The starting design was a 69-residue minibinder with two helices, and it had no well-defined position on its target, a carrier domain-containing protein from Alphaproteobacteria. All structures and binding effects described here were computed from models of the complex, not measured.

Target sequence: MSDIDKGLLEIIKGHAIGLTGEPTRETPIADLGIDSFSIVEIIYEVEEKLGVEVPFNANENPLGNMKTVGDLIDAVKKLAGKE

Starting binder: SMLGTLRARRAPIRRAMARVADTYYGLRRSGRLTPRSGDRELGKFITLLEQRQAVRRAERAAEAALAQQ

Backbone model:
């Protein structure tokens, strides 16, 4: 697992509510209990910690087509120009 | 310098974002968060994020201009 993936998991873990155990790429996003504000703050923390620019568009739903934490990680990396 | 001025603009934006987040989580923790107040703080945070992104874009443009000449 890359350093970027580890960093993203730690950020996501910090925003999860009521989750027992460690989130993995297979953890359903629904199990995280996070809201729209937490998603936007995760984007901010990613920019700060990874030194990247993640374009945010208010017209996009970052959770719309994502089912797992792995999907969220991959979407964020794609938006930041990481792979 | 222009880069120094642009970088100095990020610190106030970062501080404002921290205050919005503190307000939001304070309301949530105390059970006073409503859909309206949640939307208000989210809107503030998004506006600040867009401003920060605009400053970062200007920094990159200034860096590219310096690299050319």
């Amino acid at each position: 697992m890359s350093d970027i993936d580890k960093g993203l998991l730690e950020i996501i873990k910090g925003h999860a509510i009521g989750l027992t155990g460690e989130p993995t790429r297979e953890t359903p996003i629904a199990d995280l209990g996070i809201d729209s504000f937490s998603i936007v703050e995760i984007i901010y923390e990613v920019e700060e910690k990874l030194g990247v620019e993640v374009p945010f568009n208010a017209n996009e739903n970052p959770l719309g087509n994502m089912k797992t934490v792995g999907d969220l990680i991959d979407a964020v990396k794609k938006l930041a120009g990481k792979e | 310098s222009m880069l120094g001025t642009l970088r100095a603009r990020r610190a106030p934006i970062r501080r404002a974002m921290a205050r919005v987040a503190d307000t939001y989580y304070g309301l949530r923790r105390s059970g006073r968060l409503t859909p309206r107040s949640g939307d208000r703080e989210l809107g503030k945070f998004i506006t600040l994020l867009e401003q920060r992104q605009a400053v970062r874009r200007a920094e990159r443009a200034a860096e590219a201009a310096l690299a050319q000449q």

Each variant was made from the best design so far, called the parent.

## Variant 1: positions 20 and 60

Val20→Phe in the binder's first helix and Arg60→Ile in its second gave a poorer predicted binder. One mutation enlarged a hydrophobic side chain and the other removed a positive charge, but neither design was placed reliably enough for contacts to explain the loss.

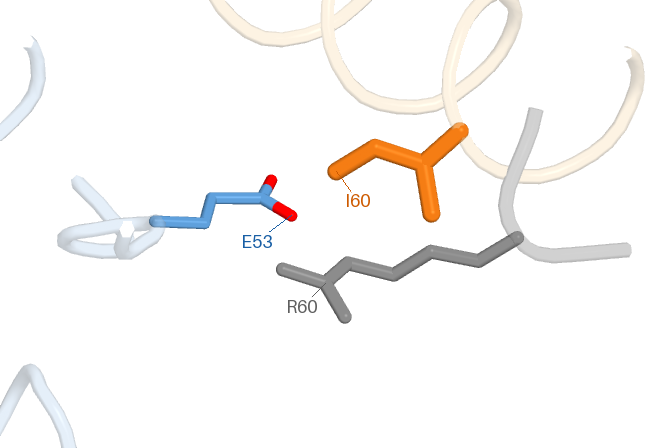
Arg60→Ile is shown with target Glu53, with the old side chain in gray, the new one in orange and the target in blue. Only one of the repeated predictions is pictured each time, with dashes for its possible hydrogen bonds; the description keeps to bonds found in a majority of the models.

## Variant 2: positions 46 and 52

With Ile46→His and Arg52→Lys, both in the second helix, the design was predicted to bind more weakly. Position 46 became more polar while position 52 kept its charge. The binding mode stayed uncertain, so neither change could be singled out.

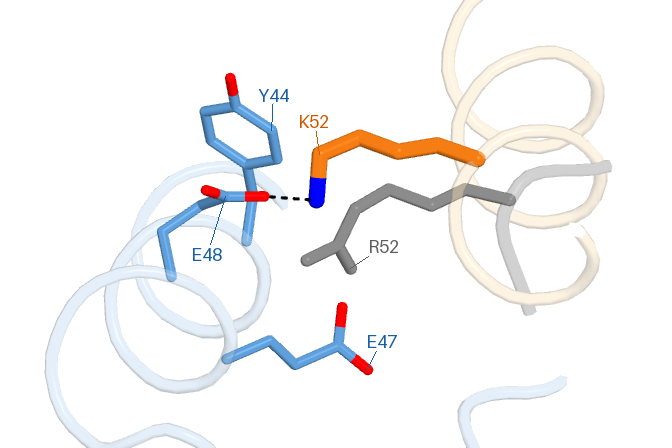
Arg52→Lys is shown with target Tyr44, Glu47 and Glu48.

## Variant 3: positions 20 and 45

Val20→Phe with Phe45→Val made a poorer predicted binder. The pair effectively moved an aromatic ring from the second helix to the first, and left no dependable interface to interpret.

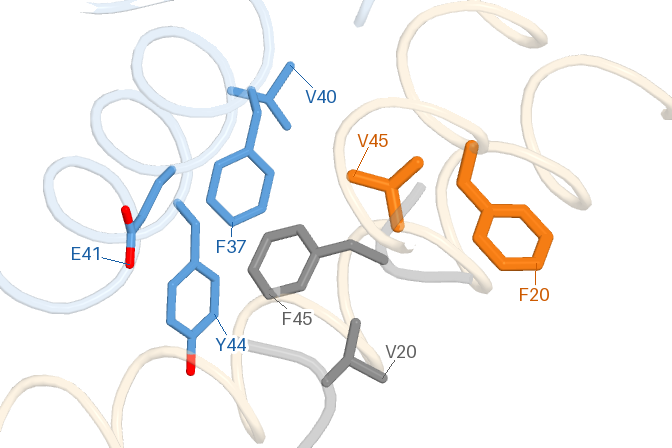
Phe45→Val and Val20→Phe appear with target Phe37, Val40, Glu41 and Tyr44.

## Variant 4: positions 24, 53 and 56

Tyr24→Glu, Gln53→Lys and Arg56→Met left predicted binding about the same. Redistributing charge across both helices did not settle the binder onto the target, and the parent was kept.

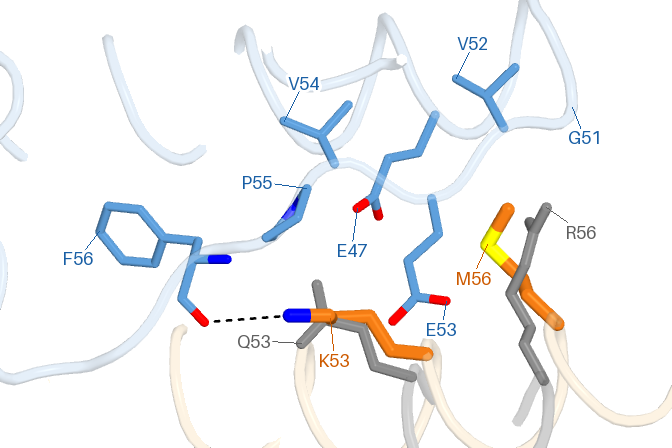
Gln53→Lys and Arg56→Met are shown with target Glu47 and the stretch from Gly51 to Phe56.

## Variant 5: position 24

The Tyr24→Trp variant was predicted to bind more weakly. The larger ring or the missing hydroxyl may have been unfavorable at this first-helix position, though the placement was too uncertain to say.

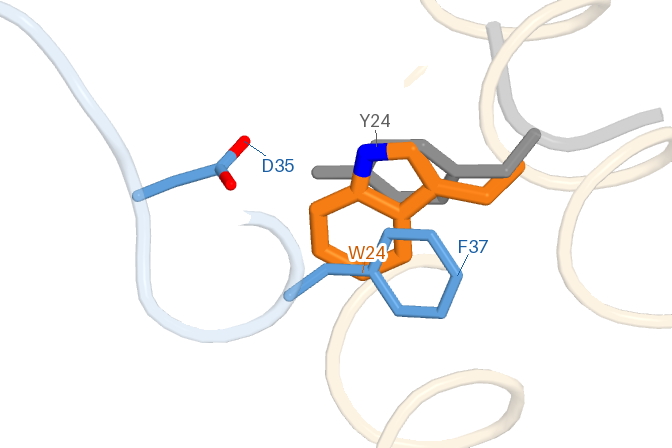
Tyr24→Trp is shown with target Asp35 and Phe37.

## Variant 6: positions 24 and 41

Combining Tyr24→Glu with Glu41→Ile produced a poorer predicted binder. This shifted a carboxylate from the binder's second helix to its first and removed an aromatic ring. No trustworthy contacts were available to account for the result.

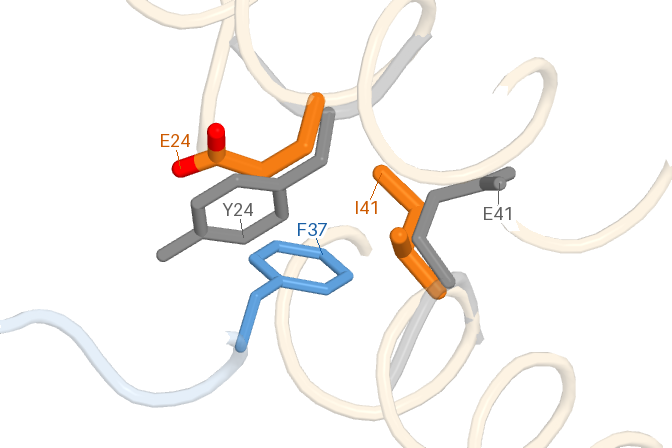
Tyr24→Glu and Glu41→Ile appear with target Phe37, with the old binder laid onto the new pose.

## Variant 7: positions 28, 41 and 53

Predicted binding was essentially unchanged by Arg28→Val, Glu41→Val and Gln53→Arg. The binder traded opposite charges for valines and gained an arginine on its second helix, but still lacked a clear orientation. The starting design remained the parent.

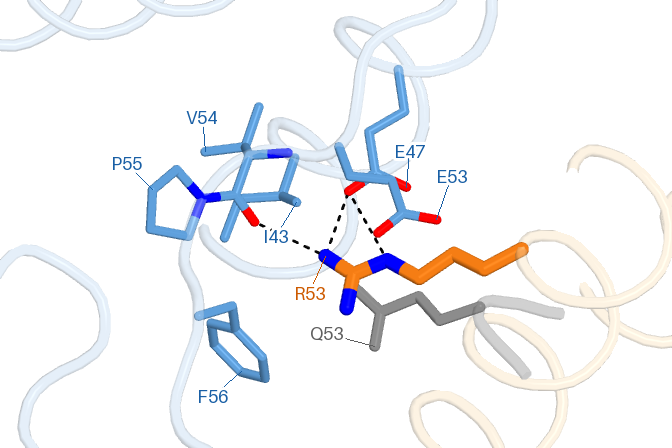
Gln53→Arg is shown with target Ile43, Glu47 and the stretch from Glu53 to Phe56.

## Variant 8: positions 11 and 50

Ala11→Asp and Glu50→Leu yielded a better predicted binder, and both were carried forward. The complex was now defined well enough to read. Asp11, on the first helix, made no consistent contact with the target, while Leu50, on the second, only grazed target Phe56.

The target site was rich in acidic residues, so replacing a glutamate with leucine may have eased repulsion and offered Phe56 a more compatible neighbor. So light a contact hardly explained the gain, however, and neither mutation was tested alone.

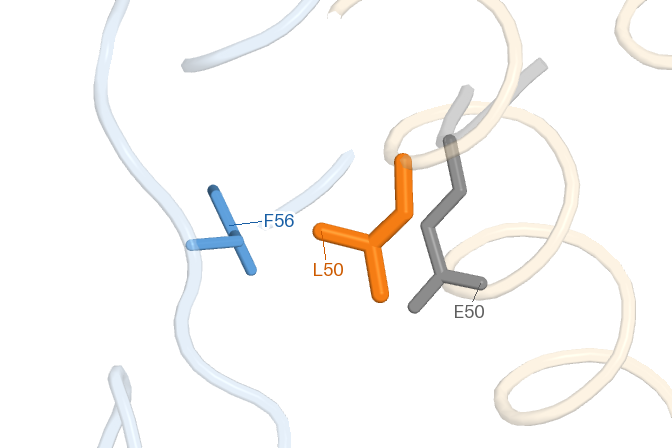
Glu50→Leu is shown with target Phe56.

## Variant 9: position 52

With Arg52→Tyr alone, the design was predicted to bind far more tightly, and it became the parent. The second-helix arginine had rested against target Tyr44 and formed a salt bridge with target Glu48. Tyrosine lay against both residues and hydrogen-bonded to Glu48. Elsewhere, binder Arg28 gained a hydrogen bond to the backbone of target Gly33, while binder Arg57 lost its salt bridge to target Glu53.

Giving up a positive charge was therefore favorable even on this acidic surface. The rigid ring probably fitted the target helix better than the flexible arginine, while still giving Glu48 a polar partner.

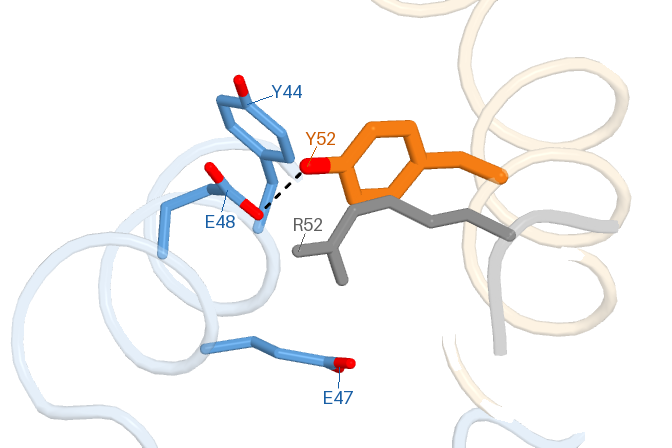
Arg52→Tyr is shown with target Tyr44, Glu47 and Glu48.

## Variant 10: positions 42 and 53

Leu42→Phe and Gln53→His, both on the second helix, made a far poorer predicted binder. Phe42 touched target Ser36, Phe37 and Val40, just as leucine had. His53 kept the glutamine's hydrogen bond to target Glu47 and leaned on target Glu47 and Glu53, but lost the hydrogen bond to the backbone of target Val54.

Nearby salt bridges also changed. Binder Arg57 regained target Glu53, whereas binder Arg56 and Arg60 lost their links to target Glu48 and Glu53, respectively. A ring at position 53 may have disturbed this end of the interface, although the added bulk at 42 could have contributed.

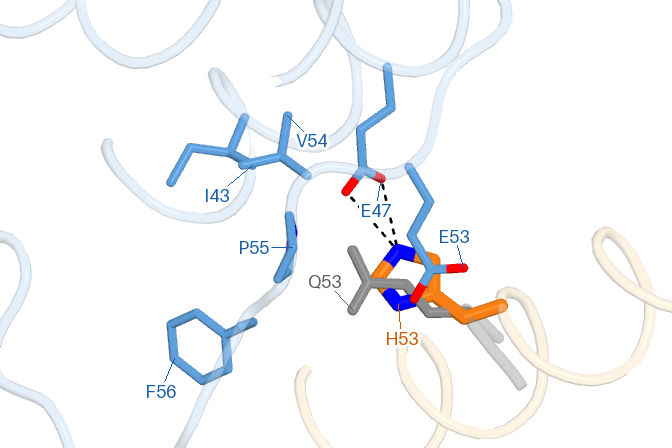
Gln53→His appears with target Ile43, Glu47 and the stretch from Glu53 to Phe56.

## Variant 11: position 53

Gln53→Tyr by itself gave a design predicted to bind much more weakly. Tyrosine preserved the hydrogen bond to target Glu47 and lay against target Glu47 and Phe56, but like histidine it gave up the Val54 backbone. Binder Ile46 also lost contact with target Val40, binder Leu49 with target Phe56, and binder Arg56 its salt bridge with target Glu48.

Here the damage belonged to a single mutation. The ring seemed to make its own contacts at the expense of close packing along the second helix.

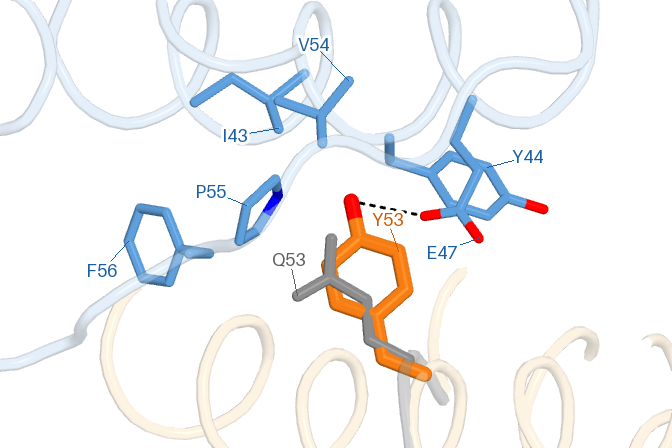
Gln53→Tyr is shown with target Ile43, Tyr44, Glu47, Val54, Pro55 and Phe56.

## Variant 12: positions 25 and 28

Tyr25→Phe together with Arg28→Asp resulted in a far poorer predicted binder, with no reliable placement. In the parent's first helix, Tyr25 had covered target Phe37 and hydrogen-bonded to target Ser38 and Glu41. Arg28 had bonded to the backbone of target Gly33 and paired with target Asp35.

Phenylalanine lacked the hydroxyl for those hydrogen bonds, and aspartate put a negative charge where Asp35 had met a positive one. Either change could plausibly have loosened the interface.

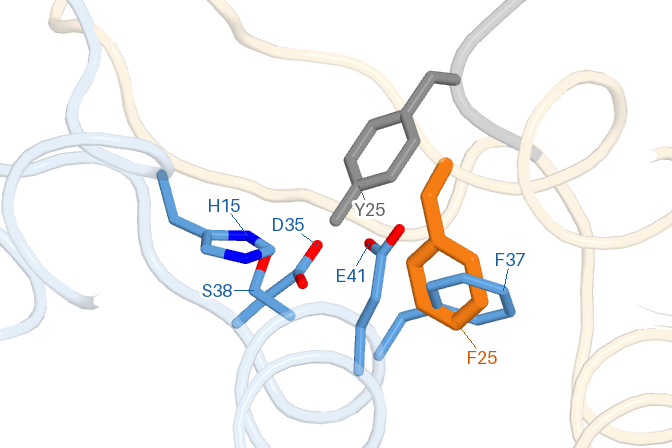
Tyr25→Phe appears with target His15, Asp35, Phe37, Ser38 and Glu41, with the variant laid onto the parent's pose.

## Variant 13: positions 14, 17 and 52

The variant carrying Arg14→Tyr, Met17→Val and Tyr52→His was predicted to bind far more weakly, and its orientation became uncertain. All three original residues had met target Tyr44: Arg14 brushed it, Met17 rested on it, and Tyr52 reached it from the second helix while also engaging target Glu48. The smaller valine and histidine may have left Tyr44 poorly covered, but the individual effects could not be separated.

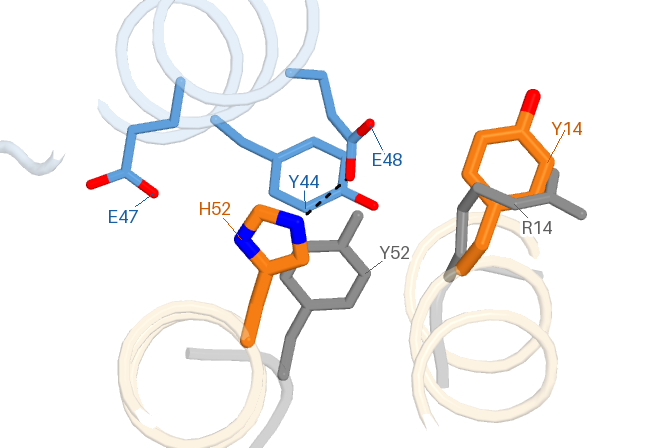
Tyr52→His and Arg14→Tyr are shown with target Tyr44, Glu47 and Glu48.

## Variant 14: positions 10, 12 and 25

Arg10→His, Pro12→Thr and Tyr25→Arg, all in the first helix, gave a much better predicted binder, which became the parent. Arg10 had made no lasting contact, whereas His10 hydrogen-bonded to target Glu48. Neither residue at position 12 engaged the target consistently, though removing proline may have steadied the helix. Arg25 exchanged the tyrosine's packing on target Phe37 and hydrogen bonds to Ser38 and Glu41 for a salt bridge with target Glu41.

Binder Arg14 now lay against target Glu48 and formed a salt bridge with it, and binder Phe45 reached target Tyr44. In return, binder Leu50 left target Phe56, and binder Gln53 lost its hydrogen bond to target Glu47. Better pairing of the first helix with the target's glutamates was a likely reason for the gain, but no single mutation could be credited.

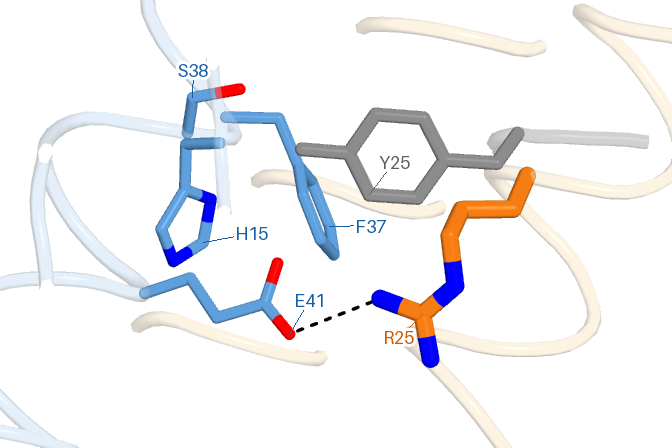
Tyr25→Arg is shown with target His15, Phe37, Ser38 and Glu41.

## Variant 15: positions 21 and 53

After Ala21→His and Gln53→Val, the design was a far poorer predicted binder and no longer docked convincingly. Ala21, in the first helix, had sat against target Phe37, where there may have been little room for a ring. Gln53 had hydrogen-bonded to the backbone of target Val54, which a valine side chain could not do. Crowding, the missing bond or both could have been responsible.

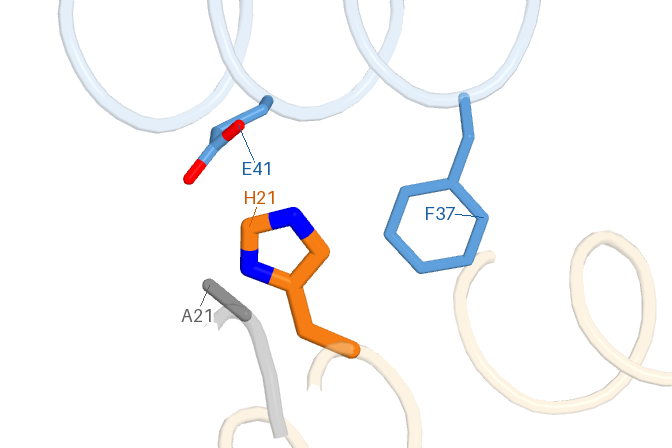
Ala21→His is shown with target Phe37 and Glu41.

## Variant 16: positions 52, 53 and 60

With Tyr52→Asn, Gln53→Tyr and Arg60→Asn on the second helix, the binder was predicted to bind far more weakly and had no settled position. In the parent, Tyr52 had packed against target Tyr44 and Glu47 and hydrogen-bonded to the side chain and backbone of target Glu48. Gln53 had held the backbone of target Val54, and Arg60 had lain along target Glu47 in a salt bridge.

The short, neutral asparagines probably replaced neither the ring nor the charge. Tyrosine at 53 had already been harmful alone, however, so their share of the loss was unclear.

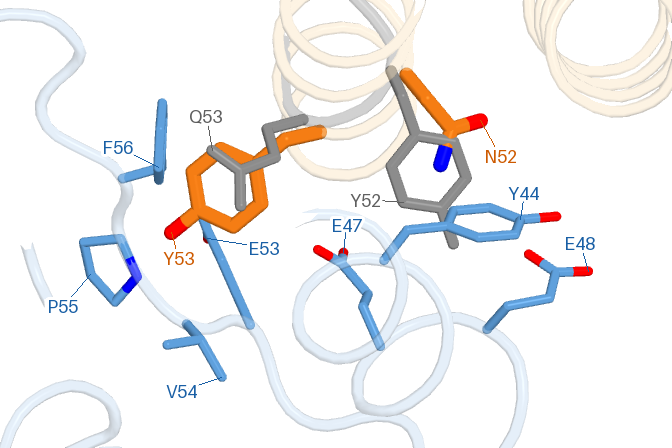
Gln53→Tyr and Tyr52→Asn appear with target Tyr44, Glu47, Glu48 and Glu53 to Phe56, with the variant laid onto the parent's pose.

## The final design and the target's preferences

Variant 14 was the best design overall and was predicted to bind far more tightly than the start. It carried Arg10→His, Ala11→Asp, Pro12→Thr, Tyr25→Arg, Glu50→Leu and Arg52→Tyr.

Final binder: SMLGTLRARHDTIRRAMARVADTYRGLRRSGRLTPRSGDRELGKFITLLLQYQAVRRAERAAEAALAQQ

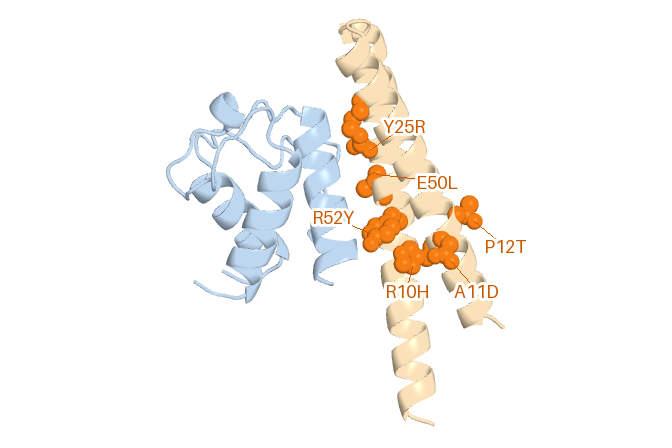
The whole final complex is shown with the target in pale blue, the binder in pale orange and the side chains that differ from the start as orange spheres.

The predictions favored a hydrophobic center covering target Phe37, Val40, Ile43, Tyr44 and Phe56. The binder supplied it through Met17, Val20 and the small Ala21 on one helix, and Leu42, Phe45, Ile46 and Leu49 on the other. None of these was mutated alone, so their roles rested mainly on the modelled contacts.

Around that center, the models favored basic side chains and hydrogen-bond donors facing the target's acids. Binder His10 and Arg14 met target Glu48, Arg25 met target Glu41, and Tyr24 and Arg28 met target Asp35. On the second helix, Arg56 and Arg60 lay against target Glu47, and Arg57 paired with target Glu53.

The clearest predicted preferences were for tyrosine at binder position 52, combining packing on target Tyr44 with hydrogen bonding to Glu48, and for a slender, polar glutamine at 53, reaching the backbone of target Val54. The predictions argued directly against tyrosine at 53 and, in the starting design, tryptophan at 24. Less certainly, because the mutations came in combination, they disfavored added bulk at 20, 21 or 42, an acid at 28, histidine or valine at 53, and smaller side chains at 17, 45 or 52.